# Side-chain changes at an antibody interface with a bacterial HMA domain-containing protein

The target was a bacterial HMA domain-containing protein, represented by this sequence: MNKDSNADQIRNGENALLRILGMCCENCATRVRNGLLSLEGVYGAEVYLNMAMAEVSFDNQKVSAKMLVEAVARAGNDGRHEYRAELVAA

The starting antibody Fv had these heavy (HC) and light (LC) chains, each numbered sequentially: VH: EVQLLESGGGLVQPGGSLRLSCAASGFTVFYYYMSWVRQAPGKGLEWVSSISALRGNTYYADSVKGRFTISRDNSKNTLYLQMNSLRAEDTAVYYCARFKSIMIHGPKYSLVWGQGTTVTVSS VL: QAVLTQPASLSASPGASASLTCTLRSGISVGGYYIYWYQQKPGSPPQYLLRYRSDSNKQQGSGVPSRFSGSKDASANAGILLISGLQSEDEADYYCMIDLSNADVFGGGTKLTVL

Here is the predicted structure of the unmutated complex.
Amino acid sequence: MNKDSNADQIRNGENALLRILGMCCENCATRVRNGLLSLEGVYGAEVYLNMAMAEVSFDNQKVSAKMLVEAVARAGNDGRHEYRAELVAA
Amino acid sequence: EVQLLESGGGLVQPGGSLRLSCAASGFTVFYYYMSWVRQAPGKGLEWVSSISALRGNTYYADSVKGRFTISRDNSKNTLYLQMNSLRAEDTAVYYCARFKSIMIHGPKYSLVWGQGTTVTVSS
Amino acid sequence: QAVLTQPASLSASPGASASLTCTLRSGISVGGYYIYWYQQKPGSPPQYLLRYRSDSNKQQGSGVPSRFSGSKDASANAGILLISGLQSEDEADYYCMIDLSNADVFGGGTKLTVL
């Protein structure tokens, strides 16, 4: 698979920026990233622990903003961690 | 209202330097992919450089790599282009542009161009 | 080998339609890319018109009339800007652009003349 083809898919997806509450360490960021990537139609996700944010590229025919928020919540709903996401306006 | 205002252009000798500024209002530069695009007299549009949202990864056209540096100052909501080792072929109008929305919203978050600032590199 | 190829010029009559093409280089399939379109009139900065990847993934620029629309011709590996009901003020240079390999790659532009 051509590496440039995957990067181009990410750049040509729909984009969302999420603010994420409840991440405390790199393991938390990894869980959130994996939760987002588990959705069919998410092309890429990058989670920034220090900024409490994630950038997501996706196919809007398969993935909605609501689904992204729910995926973040599910990633930490283990009784020990609670993550919440909201779409950044502006 | 979303606006981009370029400044810092002027006449400079080959080998000289200039720093272009792009003051943004109506949105936060940090959240957007931002670009510089230039247009030589009578020529088409040529992408020069971009900086990604958040992390701030930088990208350059081959024609300017090693000579130009894109940066931003989030406290001033301003994008910069430092241009060193200028050549005659760098003569152009330089536009600042917000090319991508990182949010899926209506036309308010669409792509925006500045008015341009003119750089002339001449002996 | 140019990444995006546009015809240098195109003429059409007022009230007619103009179909502006933006052909991607062999090896790059049009289907996966947003094709961005910009209009530029003499002495002015470019203005964003629209972007088109598919009928489900497209965006009209703010204040851009609906007579401007995007599409693709997969057999020609091209993006298309359709301008219907041509008006004299549509006379301008038109550029296409794609995001490729972390670059904003422009076509050479088409000068549209409305006769």

All structures and binding outcomes described here were computed, and none was measured.

## CDR-L3, CDR-L2 and the heavy-chain loops

The first step was HC R55K + LC D99R, and predicted binding to the target got better. HC Lys55 still rested against target Tyr48 but lacked the arginine's salt bridge to target Glu46. LC Arg99 replaced a salt bridge to target Arg11 with a close pairing of like charges, while keeping its packing there and its backbone hydrogen bond to target Asn12. Nearby, LC Asn102 loosened its hold on target Arg11, LC Leu100 gained a backbone hydrogen bond to that residue, and LC Ser101 met target Ala7. This rearrangement may have outweighed the poorer electrostatics. The variant became the current lead.

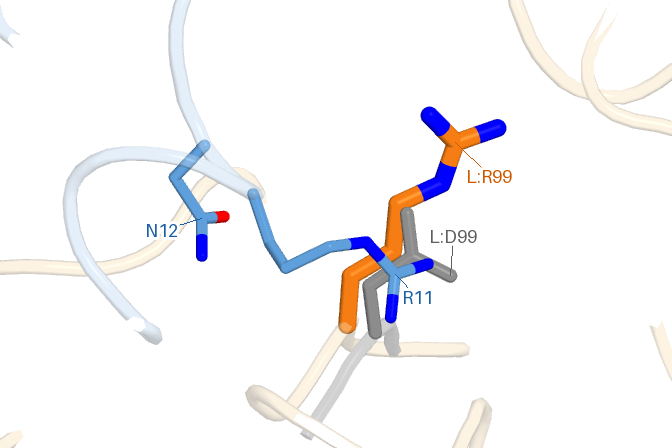
LC D99R beside target Arg11 and Asn12, with the old side chain gray, the new one orange and target residues blue. In every panel, a dashed line is a polar contact in that particular model; the text counts only contacts that most of the models share.

Predicted engagement of the target by the HC S101M + LC N57T variant waned. HC Ser101 had made no stable contact, and methionine only grazed target Asn15. LC Thr57 settled against target Gln61, where asparagine had brushed target Asp59, Asn60 and Gln61. These small differences did not explain the decline, and neither change was kept.

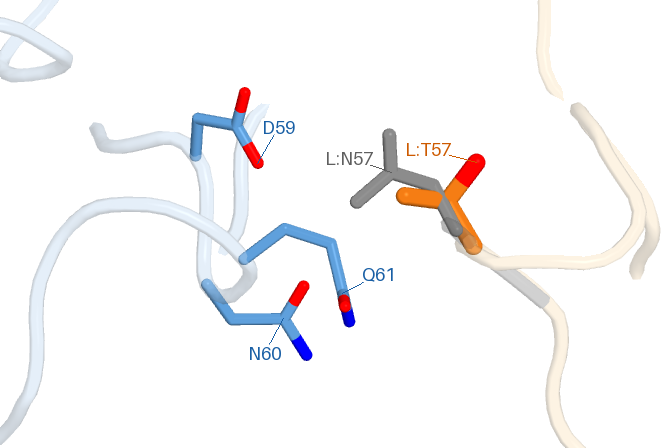
LC N57T with target Asp59, Asn60 and Gln61.

With LC R51L + LC N102V applied, modelled binding was greatly reduced. The variant could not be placed reliably on the target and was discarded. In the current lead, framework residue LC Arg51 formed a salt bridge with target Glu14, whereas LC Asn102 hardly reached target Arg11. Loss of the charge pair was a plausible cause, although the changes were not separated.

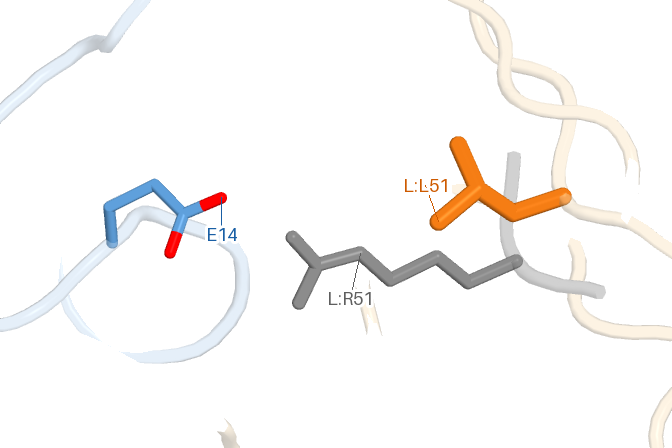
LC R51L with target Glu14.

With HC T28Y + HC I102V, the computed association with the target seemed to hold. HC Thr28 had only skimmed target Ala90, and tyrosine found no lasting partner. The shorter HC Val102 lay against target Ala90 instead of Leu17, perhaps trading one nonpolar contact for a comparable one. The current lead was retained.

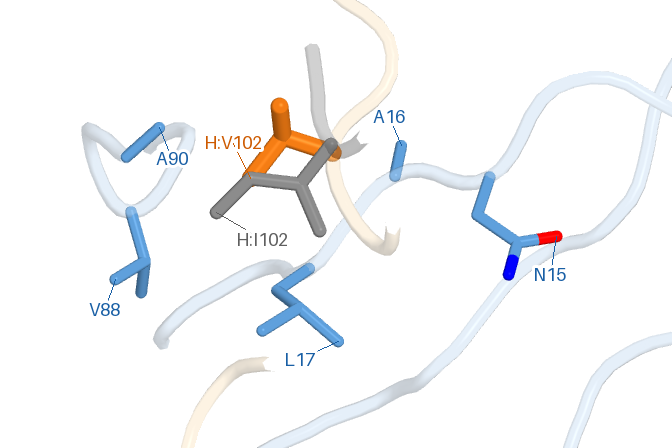
HC I102V with target Asn15, Ala16, Leu17, Val88 and Ala90.

When it came to HC F27L + LC S56D, predicted binding got much worse. HC Leu27 lost a marginal contact with target Ala90, while LC Asp56 preserved serine's packing and backbone hydrogen bond with target Gln61. Elsewhere, LC Arg53 lost its hydrogen bond to the backbone of target Asn12, and LC Arg99 stopped packing against target Arg11. These indirect losses may have mattered more than the local ones, and the pair was dropped.

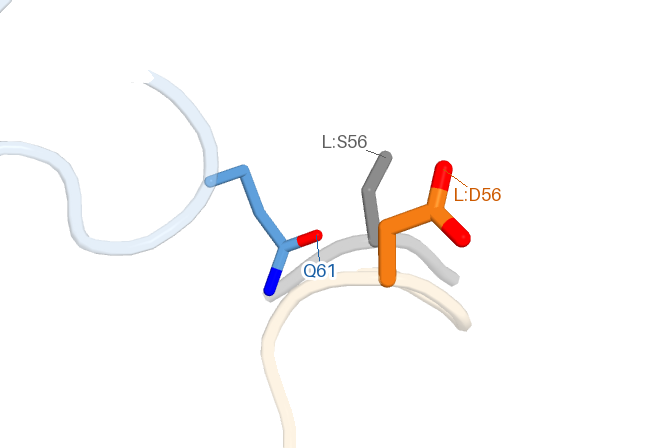
LC S56D with target Gln61.

## CDR-H3 and the surface around target Arg11

Modelled engagement by the HC M103N + LC L100D variant waned sharply, leaving no dependable structure of the complex. HC Met103 had lightly touched target Asn15, and LC Leu100 had bonded to target Arg11 through its backbone. Replacing two hydrophobic residues with short polar ones might have unsettled the loops, but the contacts gave no firm explanation. Neither change was carried forward.

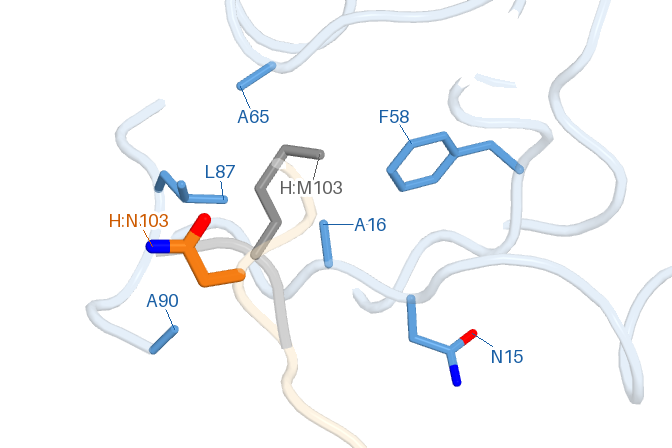
HC M103N with target Asn15, Ala16, Phe58, Ala65, Leu87 and Ala90.

With LC S56V + LC R99M applied, binding was predicted to be enhanced. LC Val56 met target Gln61 as serine had. LC Met99 kept the packing against target Arg11 and the backbone hydrogen bond to target Asn12, and HC Lys100 gained a hydrogen bond to the backbone of target Arg11. Methionine offers much of arginine's reach without its charge, so relief of repulsion was a reasonable inference, though valine may also have contributed. Both changes entered the current lead.

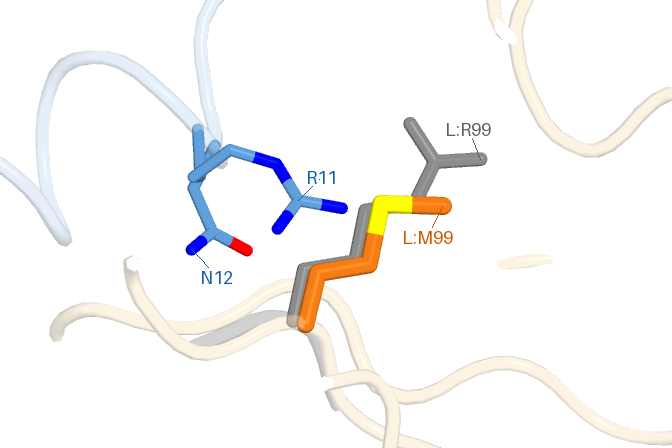
LC R99M with target Arg11 and Asn12.

With HC K100E + LC S101D, the modelled association seemed to deteriorate severely. Glutamate might have been expected to suit the nearby target Arg11, but HC Glu100 lost lysine's hydrogen bond to that residue's backbone and made no stable contact. LC Asp101 kept its backbone hydrogen bond to target Asp8, but placed a like charge beside it and left target Ala7. HC Met103 also lost its backbone pairing with target Asn15. Either change could have been responsible, and both were rejected.

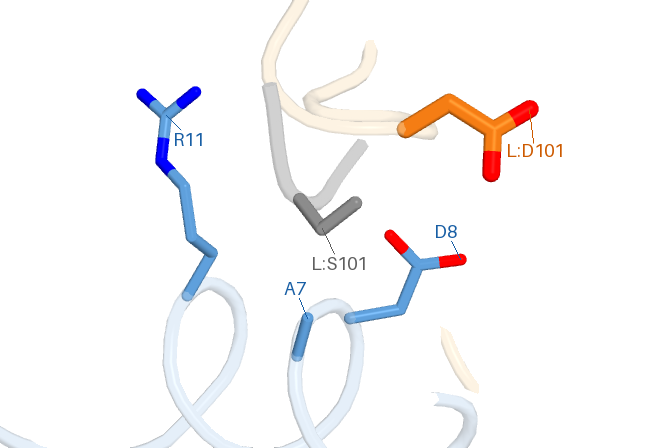
LC S101D with target Ala7, Asp8 and Arg11.

As for HC I104V + LC Y33W, predicted binding stayed about where it was. HC Val104 contacted target Ala89 in place of Val88. LC Trp33 covered target Asp8 and Asn12 but gave up tyrosine's hydrogen bond to the aspartate. HC Met103 gained packing with target Ala16 and Ala65, while LC Met99 lost its hold on target Arg11 and Asn12. Gains and losses apparently balanced, and the current lead stood.

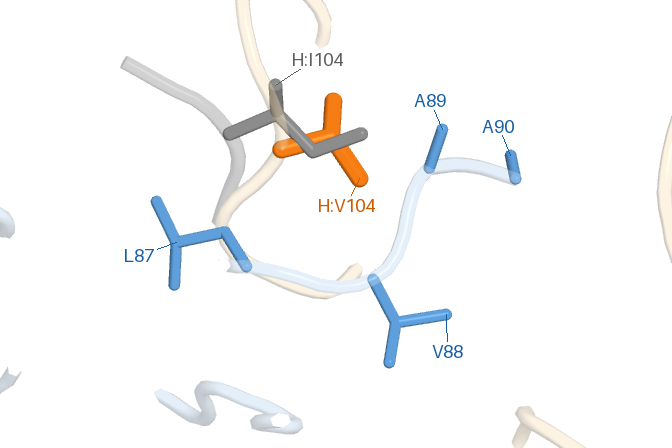
HC I104V with target Leu87, Val88, Ala89 and Ala90.

Computed engagement by the HC I104Y + LC S101D variant persisted essentially unchanged. Where isoleucine had touched target Val88, HC Tyr104 lay against target Ala16, Phe58 and Leu87 and paired its backbone with that of target Asn15. LC Asp101 again sat close to the negative charge of target Asp8. Its tolerance here suggested that HC K100E had driven the earlier decline, although the tyrosine's broader packing could have masked a cost. The variant was not adopted.

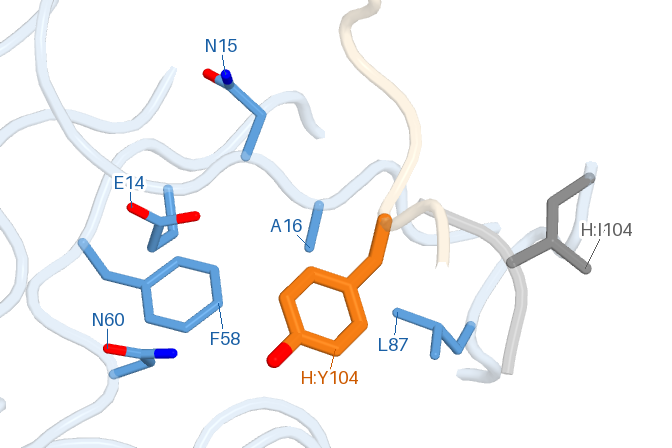
HC I104Y with target Glu14, Asn15, Ala16, Phe58, Asn60 and Leu87, the old binder laid onto the new pose.

## The light chain along target Asp4 to Glu14

With LC M99I + LC S101K applied, expected binding was strongly reduced. LC Ile99 retained methionine's contacts with target Arg11 and Asn12. LC Lys101 left target Ala7 but formed a salt bridge with target Asp4 and backbone hydrogen bonds to target Asp8 and Arg11. These seemingly favorable contacts did not account for the result, and the pair was set aside.

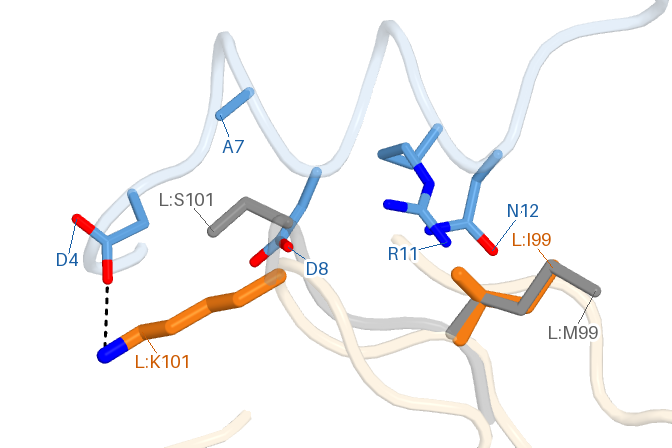
LC M99I + LC S101K with target Asp4, Ala7, Asp8, Arg11 and Asn12.

With HC K55W + LC Y34A, the predicted association deteriorated markedly, and no trustworthy binding geometry emerged. HC Lys55 had rested against target Tyr48. LC Tyr34 had packed against target Asn12, bonded to it through the backbone and hydrogen-bonded to target Glu14. Alanine could supply neither ring nor hydroxyl, which may have been costly, but the bulky tryptophan could also have interfered. The current lead was unaltered.

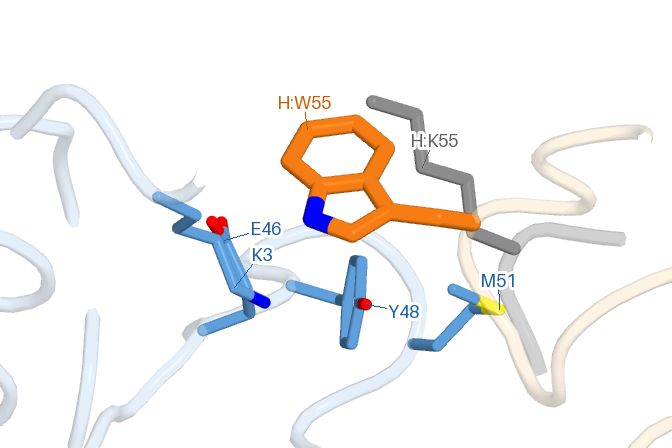
HC K55W with target Lys3, Glu46, Tyr48 and Met51.

In the step combining LC R53G + LC S101V, modelled binding got far worse. Glycine removed the hydrogen bond from LC Arg53 to the backbone of target Asn12. LC Val101 merely brushed target Asp4 and Arg11, without serine's contacts to target Ala7 and Asp8. LC Tyr33 also released target Asp8, and LC Tyr34 lost its backbone bond to target Asn12, suggesting that the light-chain loops depended on one another. Neither change was kept.

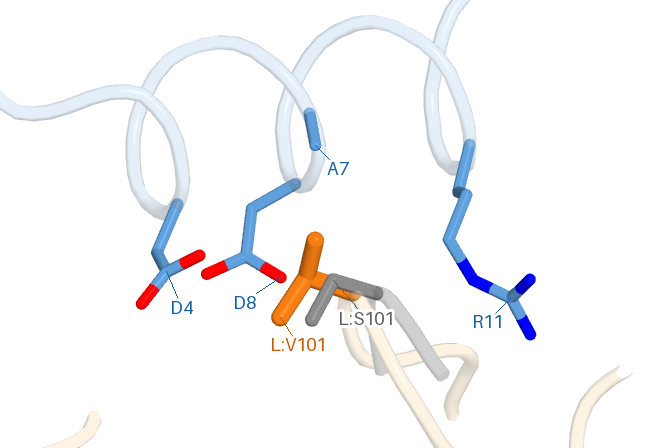
LC S101V with target Asp4, Ala7, Asp8 and Arg11.

Engagement by the LC M99N + LC L100H variant was predicted to wane. LC Asn99 kept the backbone hydrogen bond to target Asn12 but no longer packed against target Arg11. LC His100 lost leucine's backbone bond to that arginine and only grazed target Asp8, while LC Ser101 came away from target Ala7. CDR-L3 appeared less closely seated, and the variant was dropped.

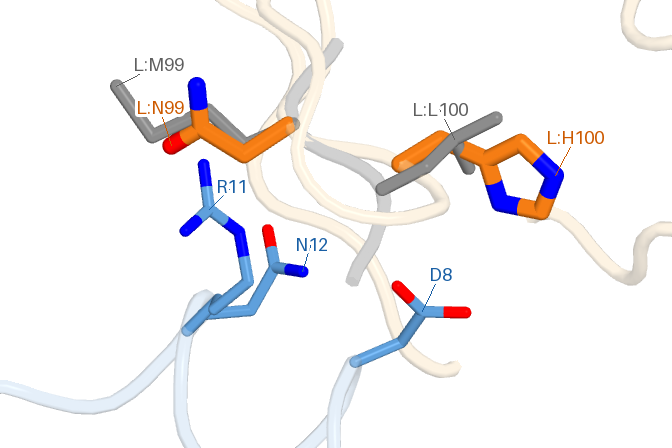
LC M99N + LC L100H with target Asp8, Arg11 and Asn12.

## CDR-H1, CDR-H3 and the target strands

With HC M103N + LC M99D applied, computed binding was reduced. HC Asn103 gave up methionine's packing against target Phe58 and its backbone pairing with target Asn15. LC Asp99 restored the original salt bridge to target Arg11, but its backbone bond to target Asn12 was absent, and HC Tyr33 lost its contacts with the arginine. The charge pair apparently could not offset these losses, and the current lead remained.

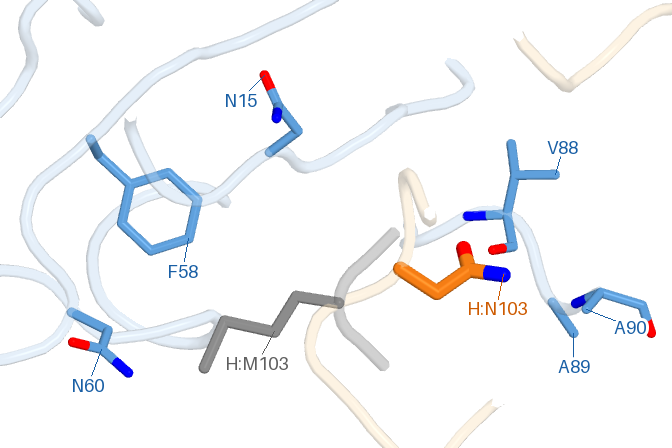
HC M103N with target Asn15, Phe58, Asn60, Val88, Ala89 and Ala90.

With HC Y31F + HC I104F, the modelled association seemed to improve. HC Phe31 stayed against target Leu17 and Met53, without tyrosine's contact with target Val88 or its hydrogen bond to target Arg19. HC Phe104 met target Leu87 instead of Val88. HC Ile102 gained backbone pairing with target Leu17 and packing with target Glu55, and HC Lys55 formed a salt bridge to target Glu46, although HC Leu54 and HC Met103 each lost contacts. The heavy chain may have found a better overall fit on the strands. Both changes joined the current lead.

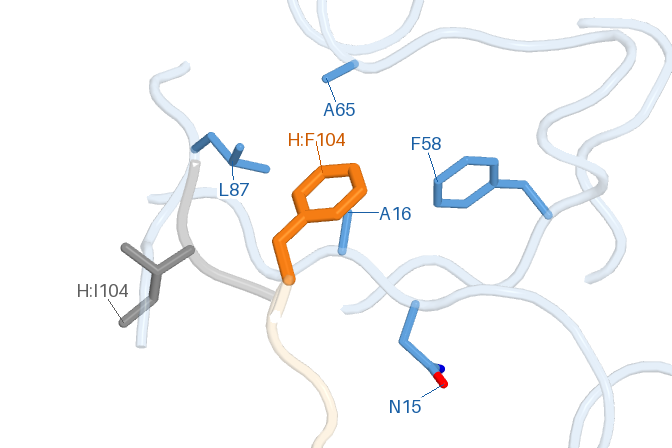
HC I104F with target Asn15, Ala16, Phe58, Ala65 and Leu87, the old binder laid onto the new pose.

When it came to HC Y33N + LC Y34G, predicted binding got much worse. HC Asn33 lost tyrosine's hydrogen bond and packing with target Arg11. LC Gly34 retained the backbone bond to target Asn12, but not the packing against target Asn12 and Glu14 or the hydrogen bond to the glutamate. Tyrosine combines a broad surface with a polar tip, which probably suited these polar partners, though the two losses could not be weighed separately. The changes were rejected.

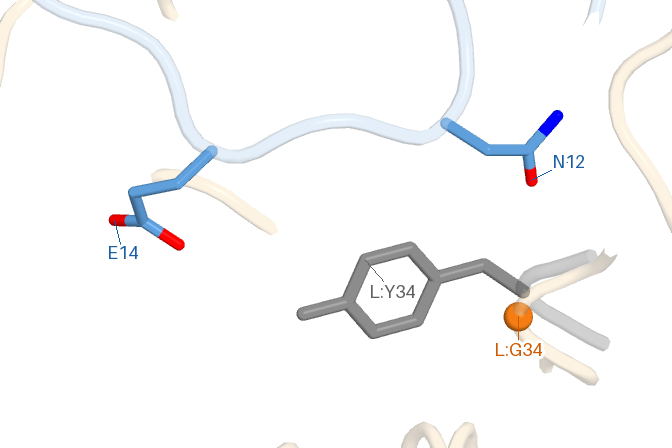
LC Y34G with target Asn12 and Glu14.

## The interface as a whole

The best design carried HC Y31F + R55K + I104F and LC S56V + D99M, and was predicted to bind far better than the starting design, with a confidently modelled interface.

Its sequence was: VH: EVQLLESGGGLVQPGGSLRLSCAASGFTVFFYYMSWVRQAPGKGLEWVSSISALKGNTYYADSVKGRFTISRDNSKNTLYLQMNSLRAEDTAVYYCARFKSIMFHGPKYSLVWGQGTTVTVSS VL: QAVLTQPASLSASPGASASLTCTLRSGISVGGYYIYWYQQKPGSPPQYLLRYRSDVNKQQGSGVPSRFSGSKDASANAGILLISGLQSEDEADYYCMIMLSNADVFGGGTKLTVL

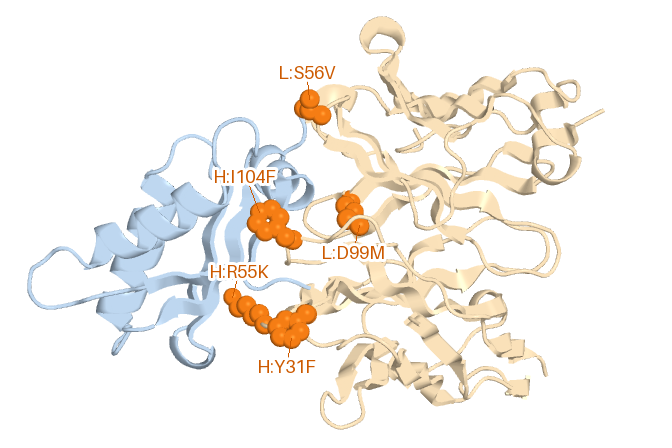
The whole final complex, with the target pale blue, the binder pale orange and side chains that differ from the start as orange spheres.

Because changes were made in pairs, preferences at single positions remained inferences. Along the largely polar stretch from target Asp8 to Asn15, the predictions favored packing combined with hydrogen bonds, many involving backbone atoms. These came from tyrosines at HC 33 and LC 34, an aromatic ring at LC 33, and the long donors HC Lys100 and LC Arg53. CDR-L3 fared best with an uncharged, unbranched methionine at LC 99, followed by LC Leu100 and the small LC Ser101.

Against target Leu17, Met51, Met53 and Leu87 to Ala90, the predictions favored hydrophobic side chains: phenylalanine at HC 31 and HC 104, aliphatic residues at HC 102 and HC 103, and the unvaried HC Phe30. HC Lys55 suited target Glu46 and Tyr48, and LC Val56 suited target Gln61.

The predictions argued against shrinking the tyrosines at HC 33 and LC 34, removing LC Arg51 or LC Arg53, or making HC 103 or LC 100 polar. They also discouraged choosing residues by charge alone, since variants with an acid at HC 100 or LC 99, or a lysine at LC 101, all fared worse despite an opposite charge nearby on the target.